Q: The target is the putative enoyl-CoA hydratase echA8 from Bacillales: MFNYETIQVNDEKPVLRVNLNRPEKANAMNAQMNQELDDVITRVRQNHDYRVIVFTGNGRVFSAGADMKEMSGILKDNPTDTTWIREDQLQRHEFLHKFDTLDQITVAAINGPMRGAGMALAMVCDFRIMAEEADGGLPEIERGLFFSGGGTPRLVNLVGPLKAKELIMLGETFTAEEADKMGLVNKVVPREELEAATDELVGKLTAKSFAPLRISKKIVNAAVPAIDPLLYYDAELQEAVMTAGGTADQMAGFEKAKK

The starting binder is a nanobody: QWQLVESGGGLVQAGGSLRLSCTASGFPFSLFSMGWYRQTAGNEREWVAFITFSGRTDYADSVKGRFTISRDNAKNTVYLQMNSLKPEDTAVYYCAASFSLDSFFRDFVDYWGQGTPVTVSS

The predicted pose of the binder on its target:
Amino acid sequence: MFNYETIQVNDEKPVLRVNLNRPEKANAMNAQMNQELDDVITRVRQNHDYRVIVFTGNGRVFSAGADMKEMSGILKDNPTDTTWIREDQLQRHEFLHKFDTLDQITVAAINGPMRGAGMALAMVCDFRIMAEEADGGLPEIERGLFFSGGGTPRLVNLVGPLKAKELIMLGETFTAEEADKMGLVNKVVPREELEAATDELVGKLTAKSFAPLRISKKIVNAAVPAIDPLLYYDAELQEAVMTAGGTADQMAGFEKAKK
Amino acid sequence: QWQLVESGGGLVQAGGSLRLSCTASGFPFSLFSMGWYRQTAGNEREWVAFITFSGRTDYADSVKGRFTISRDNAKNTVYLQMNSLKPEDTAVYYCAASFSLDSFFRDFVDYWGQGTPVTVSS
Repeated sequence: MFNYETIQVNDEKPVLRVNLNRPEKANAMNAQMNQELDDVITRVRQNHDYRVIVFTGNGRVFSAGADMKEMSGILKDNPTDTTWIREDQLQRHEFLHKFDTLDQITVAAINGPMRGAGMALAMVCDFRIMAEEADGGLPEIERGLFFSGGGTPRLVNLVGPLKAKELIMLGETFTAEEADKMGLVNKVVPREELEAATDELVGKLTAKSFAPLRISKKIVNAAVPAIDPLLYYDAELQEAVMTAGGTADQMAGFEKAKK
Repeated sequence: QWQLVESGGGLVQAGGSLRLSCTASGFPFSLFSMGWYRQTAGNEREWVAFITFSGRTDYADSVKGRFTISRDNAKNTVYLQMNSLKPEDTAVYYCAASFSLDSFFRDFVDYWGQGTPVTVSS
């Protein structure tokens, strides 16, 4: 039914379990994985036989975020045309929006480290359970970039602007305990208890009538301040920052080879 | 295409020093974090030292205070200065490149070198 290369899908109606499945690459989100994640949520969006979707990572990591090695290859192939950066960022915005508007209840089981776009995936879920041994972070600033693609407004809504500035601008990691304290996750458990704790939450959700459950999600989301459409310009700003700082030239550091 | 070439290995007496070098080509070295790993016969490859693209360093407990990792982006070269060598430091030493952001992901290596043997005699 669901047959993918970079994610593993277990169809256990009314629950769909989606595991990021590039464990040898720290579950980095390459173009293929982004396409497959978009495909799976698109296929189930209109199908109320599925009520809960659980996201987790295979292996030791939840997700390292964007696949920067793949990005470097794209820049090498297109050394003077950086519009790929803008289009990539717009696609990330579109994905998070589609994800937010799912009728299904989404749960992130954060099995290990999450960074950047991987953290954005966890943040867009309705519920988050985190392993004690996991940590998180938004290290884009270390590469001369900023956290873009729709993650920032969602982070602000979860932890407030003061903490969001700290996480984004300092780029430092935070522990599962710190995530709990700042309201980023619902529950922290030892790694060996993560599956059981996730199954308990999923059981509580599937025991509810689906219509009032999905309507409650929509009402809660509608009460959150609307994301200003001007924030989609962060895609243009990321292209500009990358180009002005020389990061794009460095990532394309396979520049015109000399014989 | 891409290459990681280690050098500087050899035979040394216990208490002595060696400096390993690894020269990179075919990829944007300054954007990669670099590491040294070692392997003894019959065992898995183990991490020794890591240096991020921004210059932050981290070390395995077994080598802290004795080994120093450094990099020279102008020469596309990473170094491992090994002091106060012990017989248990005997191994094949591998250079590694990773497009990771921090040492937490040090085991997710993109490119491996061929290795250079180090023997520490008692």

Where does it sit?

A: Across several target loops and helices, where charged residues such as R60, K69, R115 and E142 lie among hydrophobic ones. Numbering is sequential along each chain, without an antibody scheme. All structures and changes in binding here are computed, not measured.

Q: Imagine the starting binder with F53I+D102Y+D110S. How does its affinity compare?

A: Predicted affinity is far lower. In the parent sequence, the best so far, binder D102 and D110 form salt bridges with target R115 and K69, while binder F53 rests against target E142 and R143. The variant cannot be placed reliably. Losing two charge pairs is a plausible cause, but no mutation is isolated.

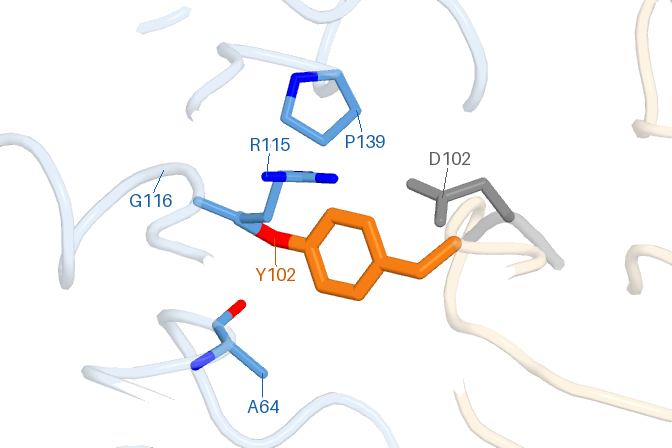
D102Y near target R115 and P139, with the old side chain gray, the new one orange and target residues blue. Each close-up shows one of several predicted models, with close polar atoms joined by dashes; some don't hold up in repeat predictions, and the text doesn't count them.

Q: What does L31Y do to affinity?

A: Nothing meaningful is predicted, so it is not kept. This CDR1 residue retains its backbone hydrogen bond to target R143 and its contact with M251. Tyrosine adds a hydrogen bond and packing at R143 but loses Q250, perhaps an even trade.

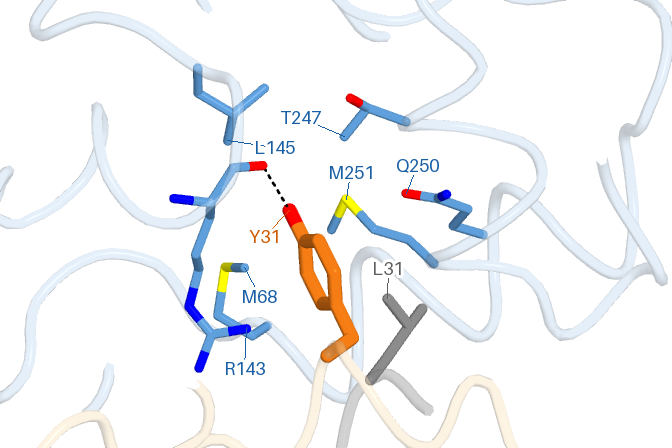
L31Y near target R143, Q250 and M251.

Q: Does P28N+R56V+F99Y improve affinity?

A: No, modelled affinity is steady, and the parent sequence stays. Binder N28 and Y99 gain hydrogen bonds, including to target Q250 and S72 respectively, while binder V56 gives up the salt bridge to target E142. Gains and losses may cancel.

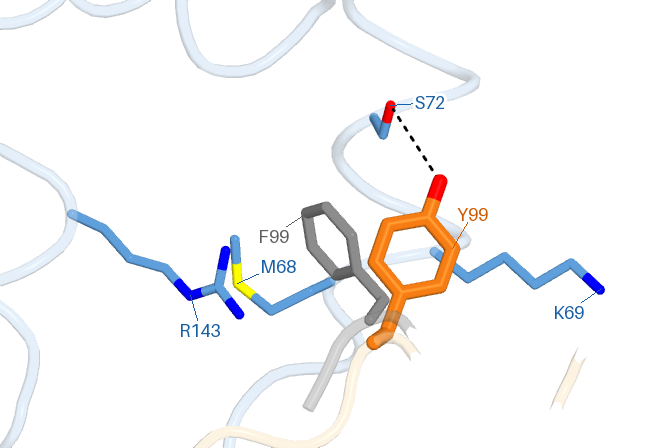
F99Y near target M68, K69, S72 and R143.

Q: Claim: F105L makes a better binder. Agree or disagree?

A: Disagree; it is predicted to bind worse. In CDR3, F105 covers target A26, V61, A64, P113 and R115. The smaller leucine may fill that patch less well here, though there is no dependable pose to show it.

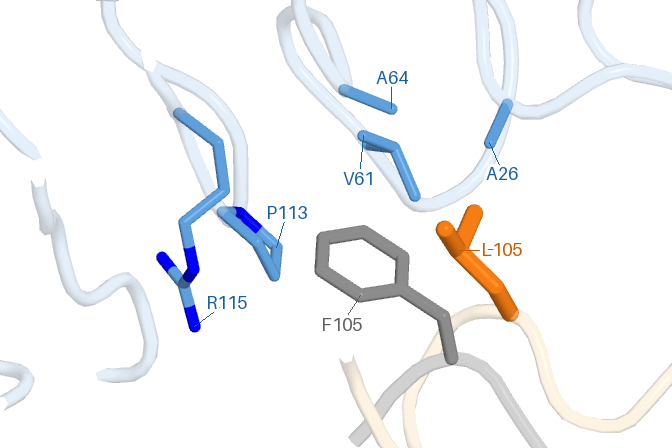
F105L near target A26, V61, A64, P113 and R115.

Q: What happens with F99E+F105I+D110Q?

A: Predicted binding gets far weaker, with no trustworthy pose. CDR3 loses two packing rings and the charge that pairs with target K69. It also gains an acid where its F99 lay against target M68, K69 and R143. Any of these could contribute.

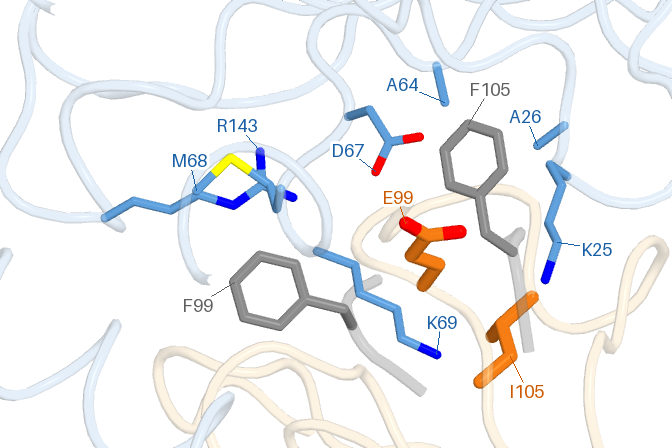
F105I and F99E near target A26, A64, M68 and K69.

Q: Suppose the only difference is P28I+L31Y+F99A. How does affinity compare?

A: It is predicted to be far higher, and this becomes the parent sequence. CDR1 sits differently: I28 reaches target S72, L75 and T247, and binder Y31 lies among target M68, S72, L75, R143 and M242. The backbones of binder F27 and F29 gain hydrogen bonds to target Q250.

In CDR3, A99 still touches target M68 and K69 and adds a backbone hydrogen bond to R143. Since L31Y alone changes little, a smaller residue 99 may make room for the tyrosine, but P28I could matter too.

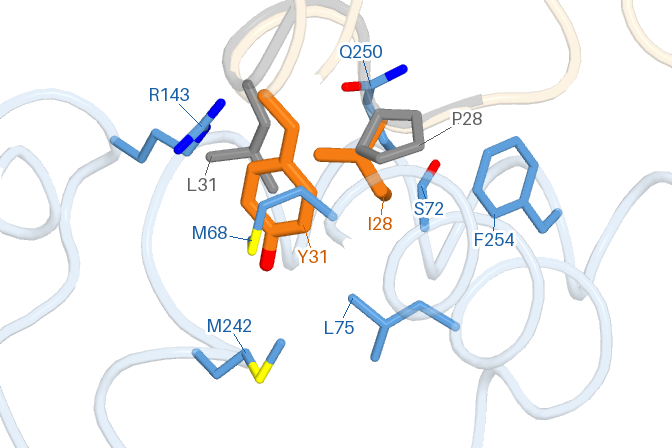
L31Y and P28I near target M68, S72, L75 and M242, with the old binder laid onto the new pose.

Q: What does A99F+F104K do to affinity?

A: It lowers predicted affinity, so the pair is dropped. Binder K104 gains a salt bridge to target D135, but binder residue 99 loses contact with target K69, and binder F27 loses its bond to target Q250. The restored ring may crowd CDR1.

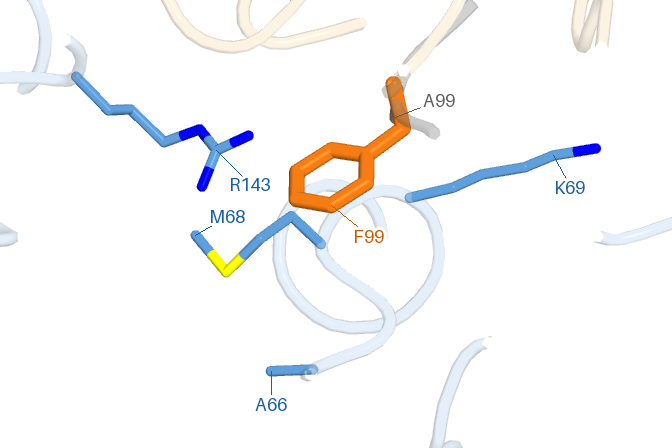
A99F near target M68, K69 and R143.

Q: Is affinity improved by F53W+D110Y?

A: No, computed affinity drops. F53 in CDR2 fits against target P139, E142 and R143, whereas the bulkier tryptophan only grazes E142 and G144. Binder Y110 still touches target K69 but lacks the salt bridge that aspartate makes, in this parent sequence, with target K25. Either loss could matter.

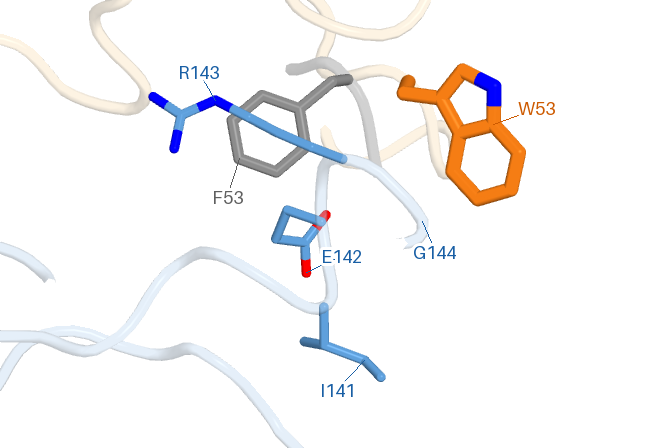
F53W near target E142, R143 and G144, with the old binder laid onto the new pose.

Q: Claim: F108Y binds better. Agree?

A: Disagree; the prediction is about equal, and it is not adopted. This CDR3 ring stays against target E24, A26 and V61, loses K25, and finds no hydrogen bond for its hydroxyl.

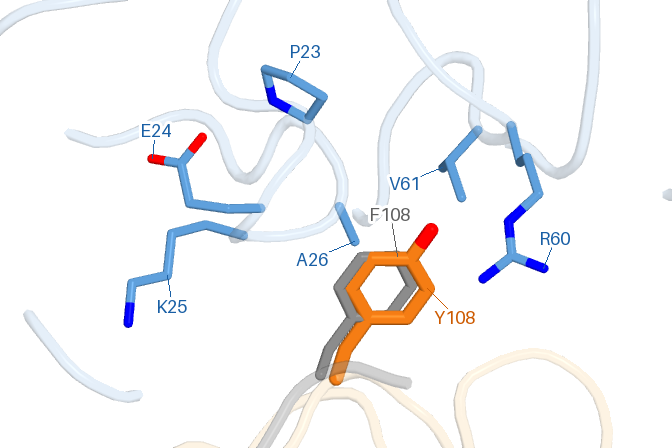
F108Y near target E24, K25, A26 and V61.

Q: What happens if we go with F104K alone?

A: Predicted binding improves, and K104 joins the parent sequence. Phenylalanine at this CDR3 position touches only target P113. Lysine instead forms a salt bridge with target D135 and a backbone hydrogen bond to R60, suggesting that a positive charge suits this spot. It also points to A99F as the liability in the earlier pair.

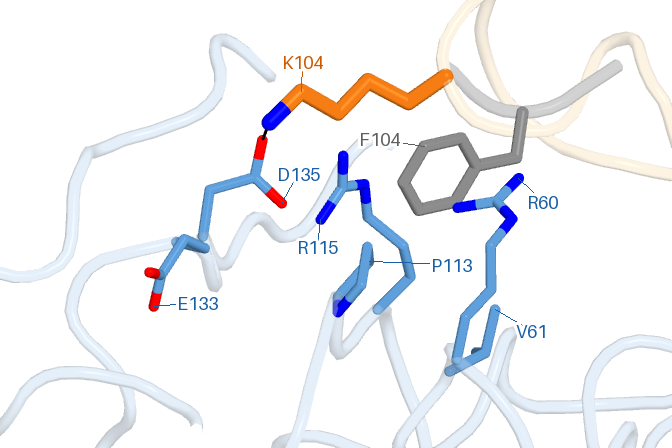
F104K near target R60, P113, E133 and D135.

Q: Picture that sequence with F27W+D102N. How does it compare?

A: Expected affinity is far lower, and the pose is uncertain. Binder F27 bonds to target Q250 through its backbone, which a larger ring might displace. Neutral asparagine cannot replace the salt bridge from binder D102 to target R115. Both variants lacking that aspartate fare badly, though neither changes it alone.

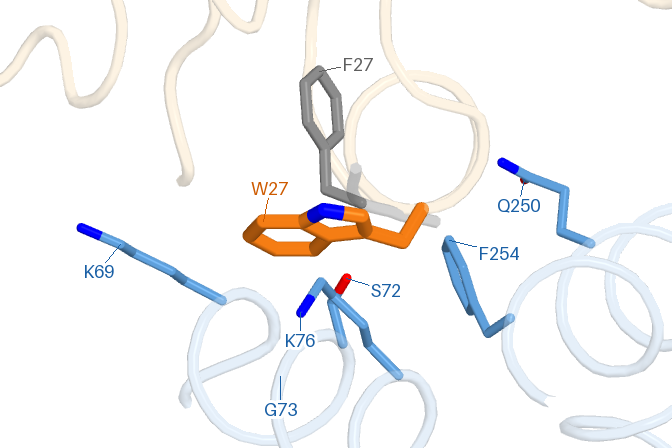
F27W near target S72, K76, Q250 and F254, with the variant laid onto the earlier design's pose.

Q: What does Y31K do?

A: It sharply lowers predicted affinity. Lysine keeps the backbone bond to target R143 but loses the ring's packing against M68, S72, L75 and M242. Binder F27 and I28 also lose hydrogen bonds. A charge probably suits this largely hydrophobic pocket poorly.

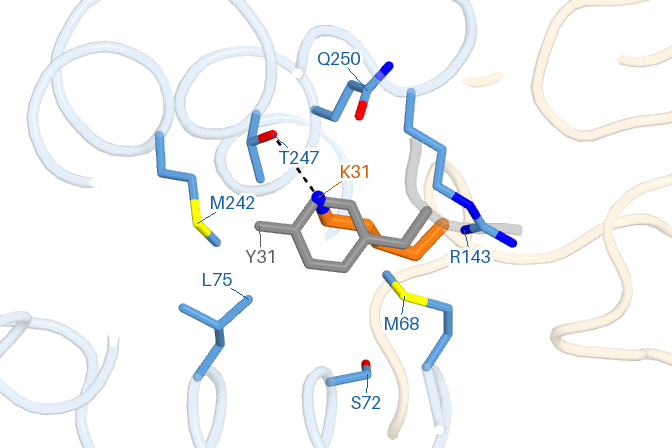
Y31K near target M68, S72, L75, R143 and M242.

Q: Does G26R+F108W improve affinity?

A: No, it holds steady in the prediction, and neither is kept. Binder residue 26 only brushes target K76 and F254 either way. Binder W108 adds contact with target R60 and a hydrogen bond to the P23 backbone, but binder K104 loses its bond to R60, possibly offsetting that.

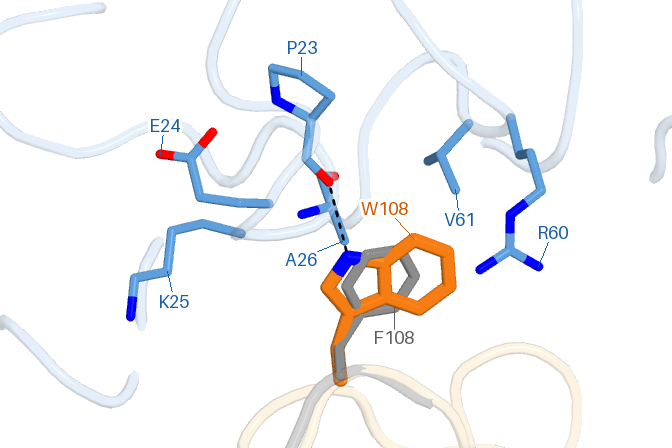
F108W near target P23, E24, R60 and V61.

Q: Claim: I28Q+S54Y+L101D is the better binder. Agree or disagree?

A: Disagree; modelled binding is far worse, with no reliable placement. Two hydrophobic binder residues turn polar: I28, against target L75 and F254, and L101, against target P139 and R143. In CDR2, a bulky ring replaces the small S54 that hydrogen bonds to target E142. Their effects cannot be separated.

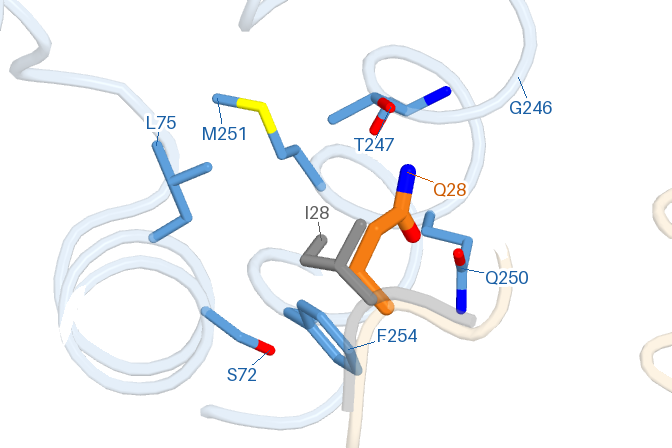
I28Q near target S72, L75, T247 and F254, with the variant laid onto the earlier design's pose.

Q: What happens with S30D?

A: Predicted binding gets weaker. S30 in CDR1 hydrogen bonds to target T247, while aspartate makes only glancing contacts. Bonds from binder F27 to target Q250, and from binder T52 and S54 to target E142, also go. The small hydroxyl seems to help seat both loops.

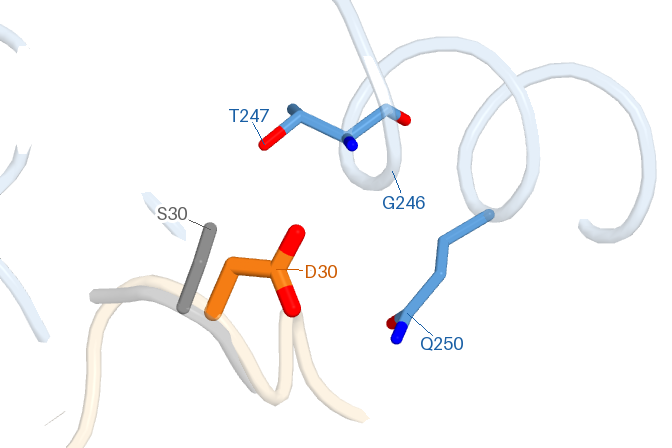
S30D near target G246, T247 and Q250.

Q: Imagine Y31F+S54G+L101Y. How does affinity compare?

A: It is predicted to be comparable, so the parent sequence stands. Binder F31 loses a hydrogen bond to target M242 but gains contact with M71. Binder G54 keeps only the backbone bond to target E142, and binder Y101 trades target R143 for R115 while retaining P139.

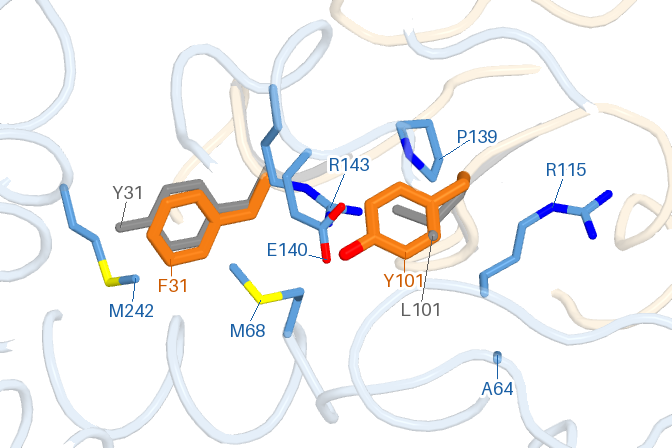
Y31F and L101Y near target M68, R115, P139 and M242.

Q: What does Y31F+F105L do to affinity?

A: It raises predicted affinity, and both are kept. Binder F31 again adds target M71, in a methionine-rich pocket that plausibly suits a plain ring. Binder L105 touches only target V61 and P113, but its neighbor K104 gains packing on P113 and a hydrogen bond to the target's E133 backbone.

F105L alone is unfavorable in the starting sequence, so its effect may depend on its surroundings, or F31 may outweigh it. The contacts do not settle which.

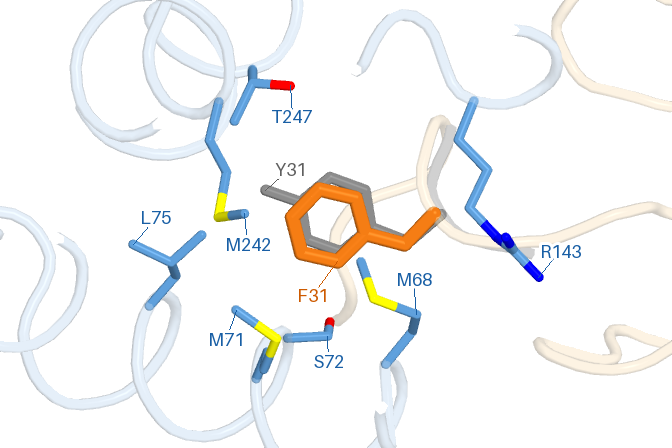
Y31F near target M68, M71, L75 and M242.

Q: Which design comes out best overall?

A: The one carrying P28I+L31F+F99A+F104K+F105L, predicted to bind far better than the start, with a confidently modelled interface: QWQLVESGGGLVQAGGSLRLSCTASGFIFSFFSMGWYRQTAGNEREWVAFITFSGRTDYADSVKGRFTISRDNAKNTVYLQMNSLKPEDTAVYYCAASASLDSKLRDFVDYWGQGTPVTVSS

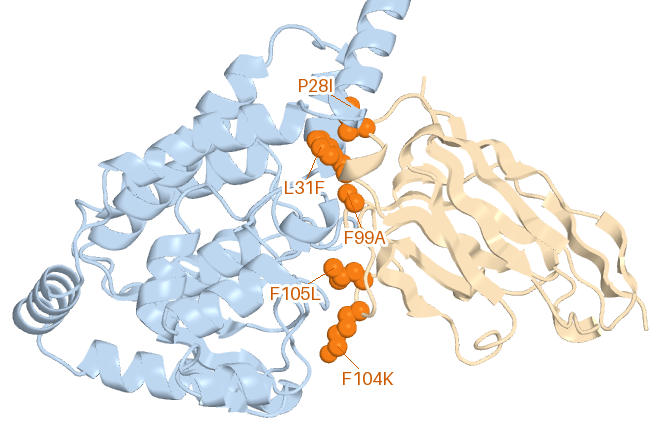
The final complex, target pale blue and binder pale orange, with side chains that differ from the start as orange spheres.

Q: What does this target want from a binder?

A: In CDR1, the predictions favor an aromatic ring at 31 against target M68, M71, L75 and M242, together with a hydrophobic residue at binder position 28 and a small one at 99 in CDR3. They also favor serine at binder position 30, facing target T247.

Elsewhere in CDR3 they favor complementary charges: binder D102 by target R115, and binder K104 near target E133 and D135. Binder D107 pairs with target R60, though it is never varied. Binder position 105 supplies hydrophobic packing, and 108 accepts several aromatics. CDR2 holds target E142 through T52, S54 and R56.

The predictions disfavor lysine at binder position 31, aspartate at 30, and probably bulk at 99 once CDR1 occupies its pocket. On evidence from combined mutations only, they also argue against removing the acids at 102 and 110 or replacing F53.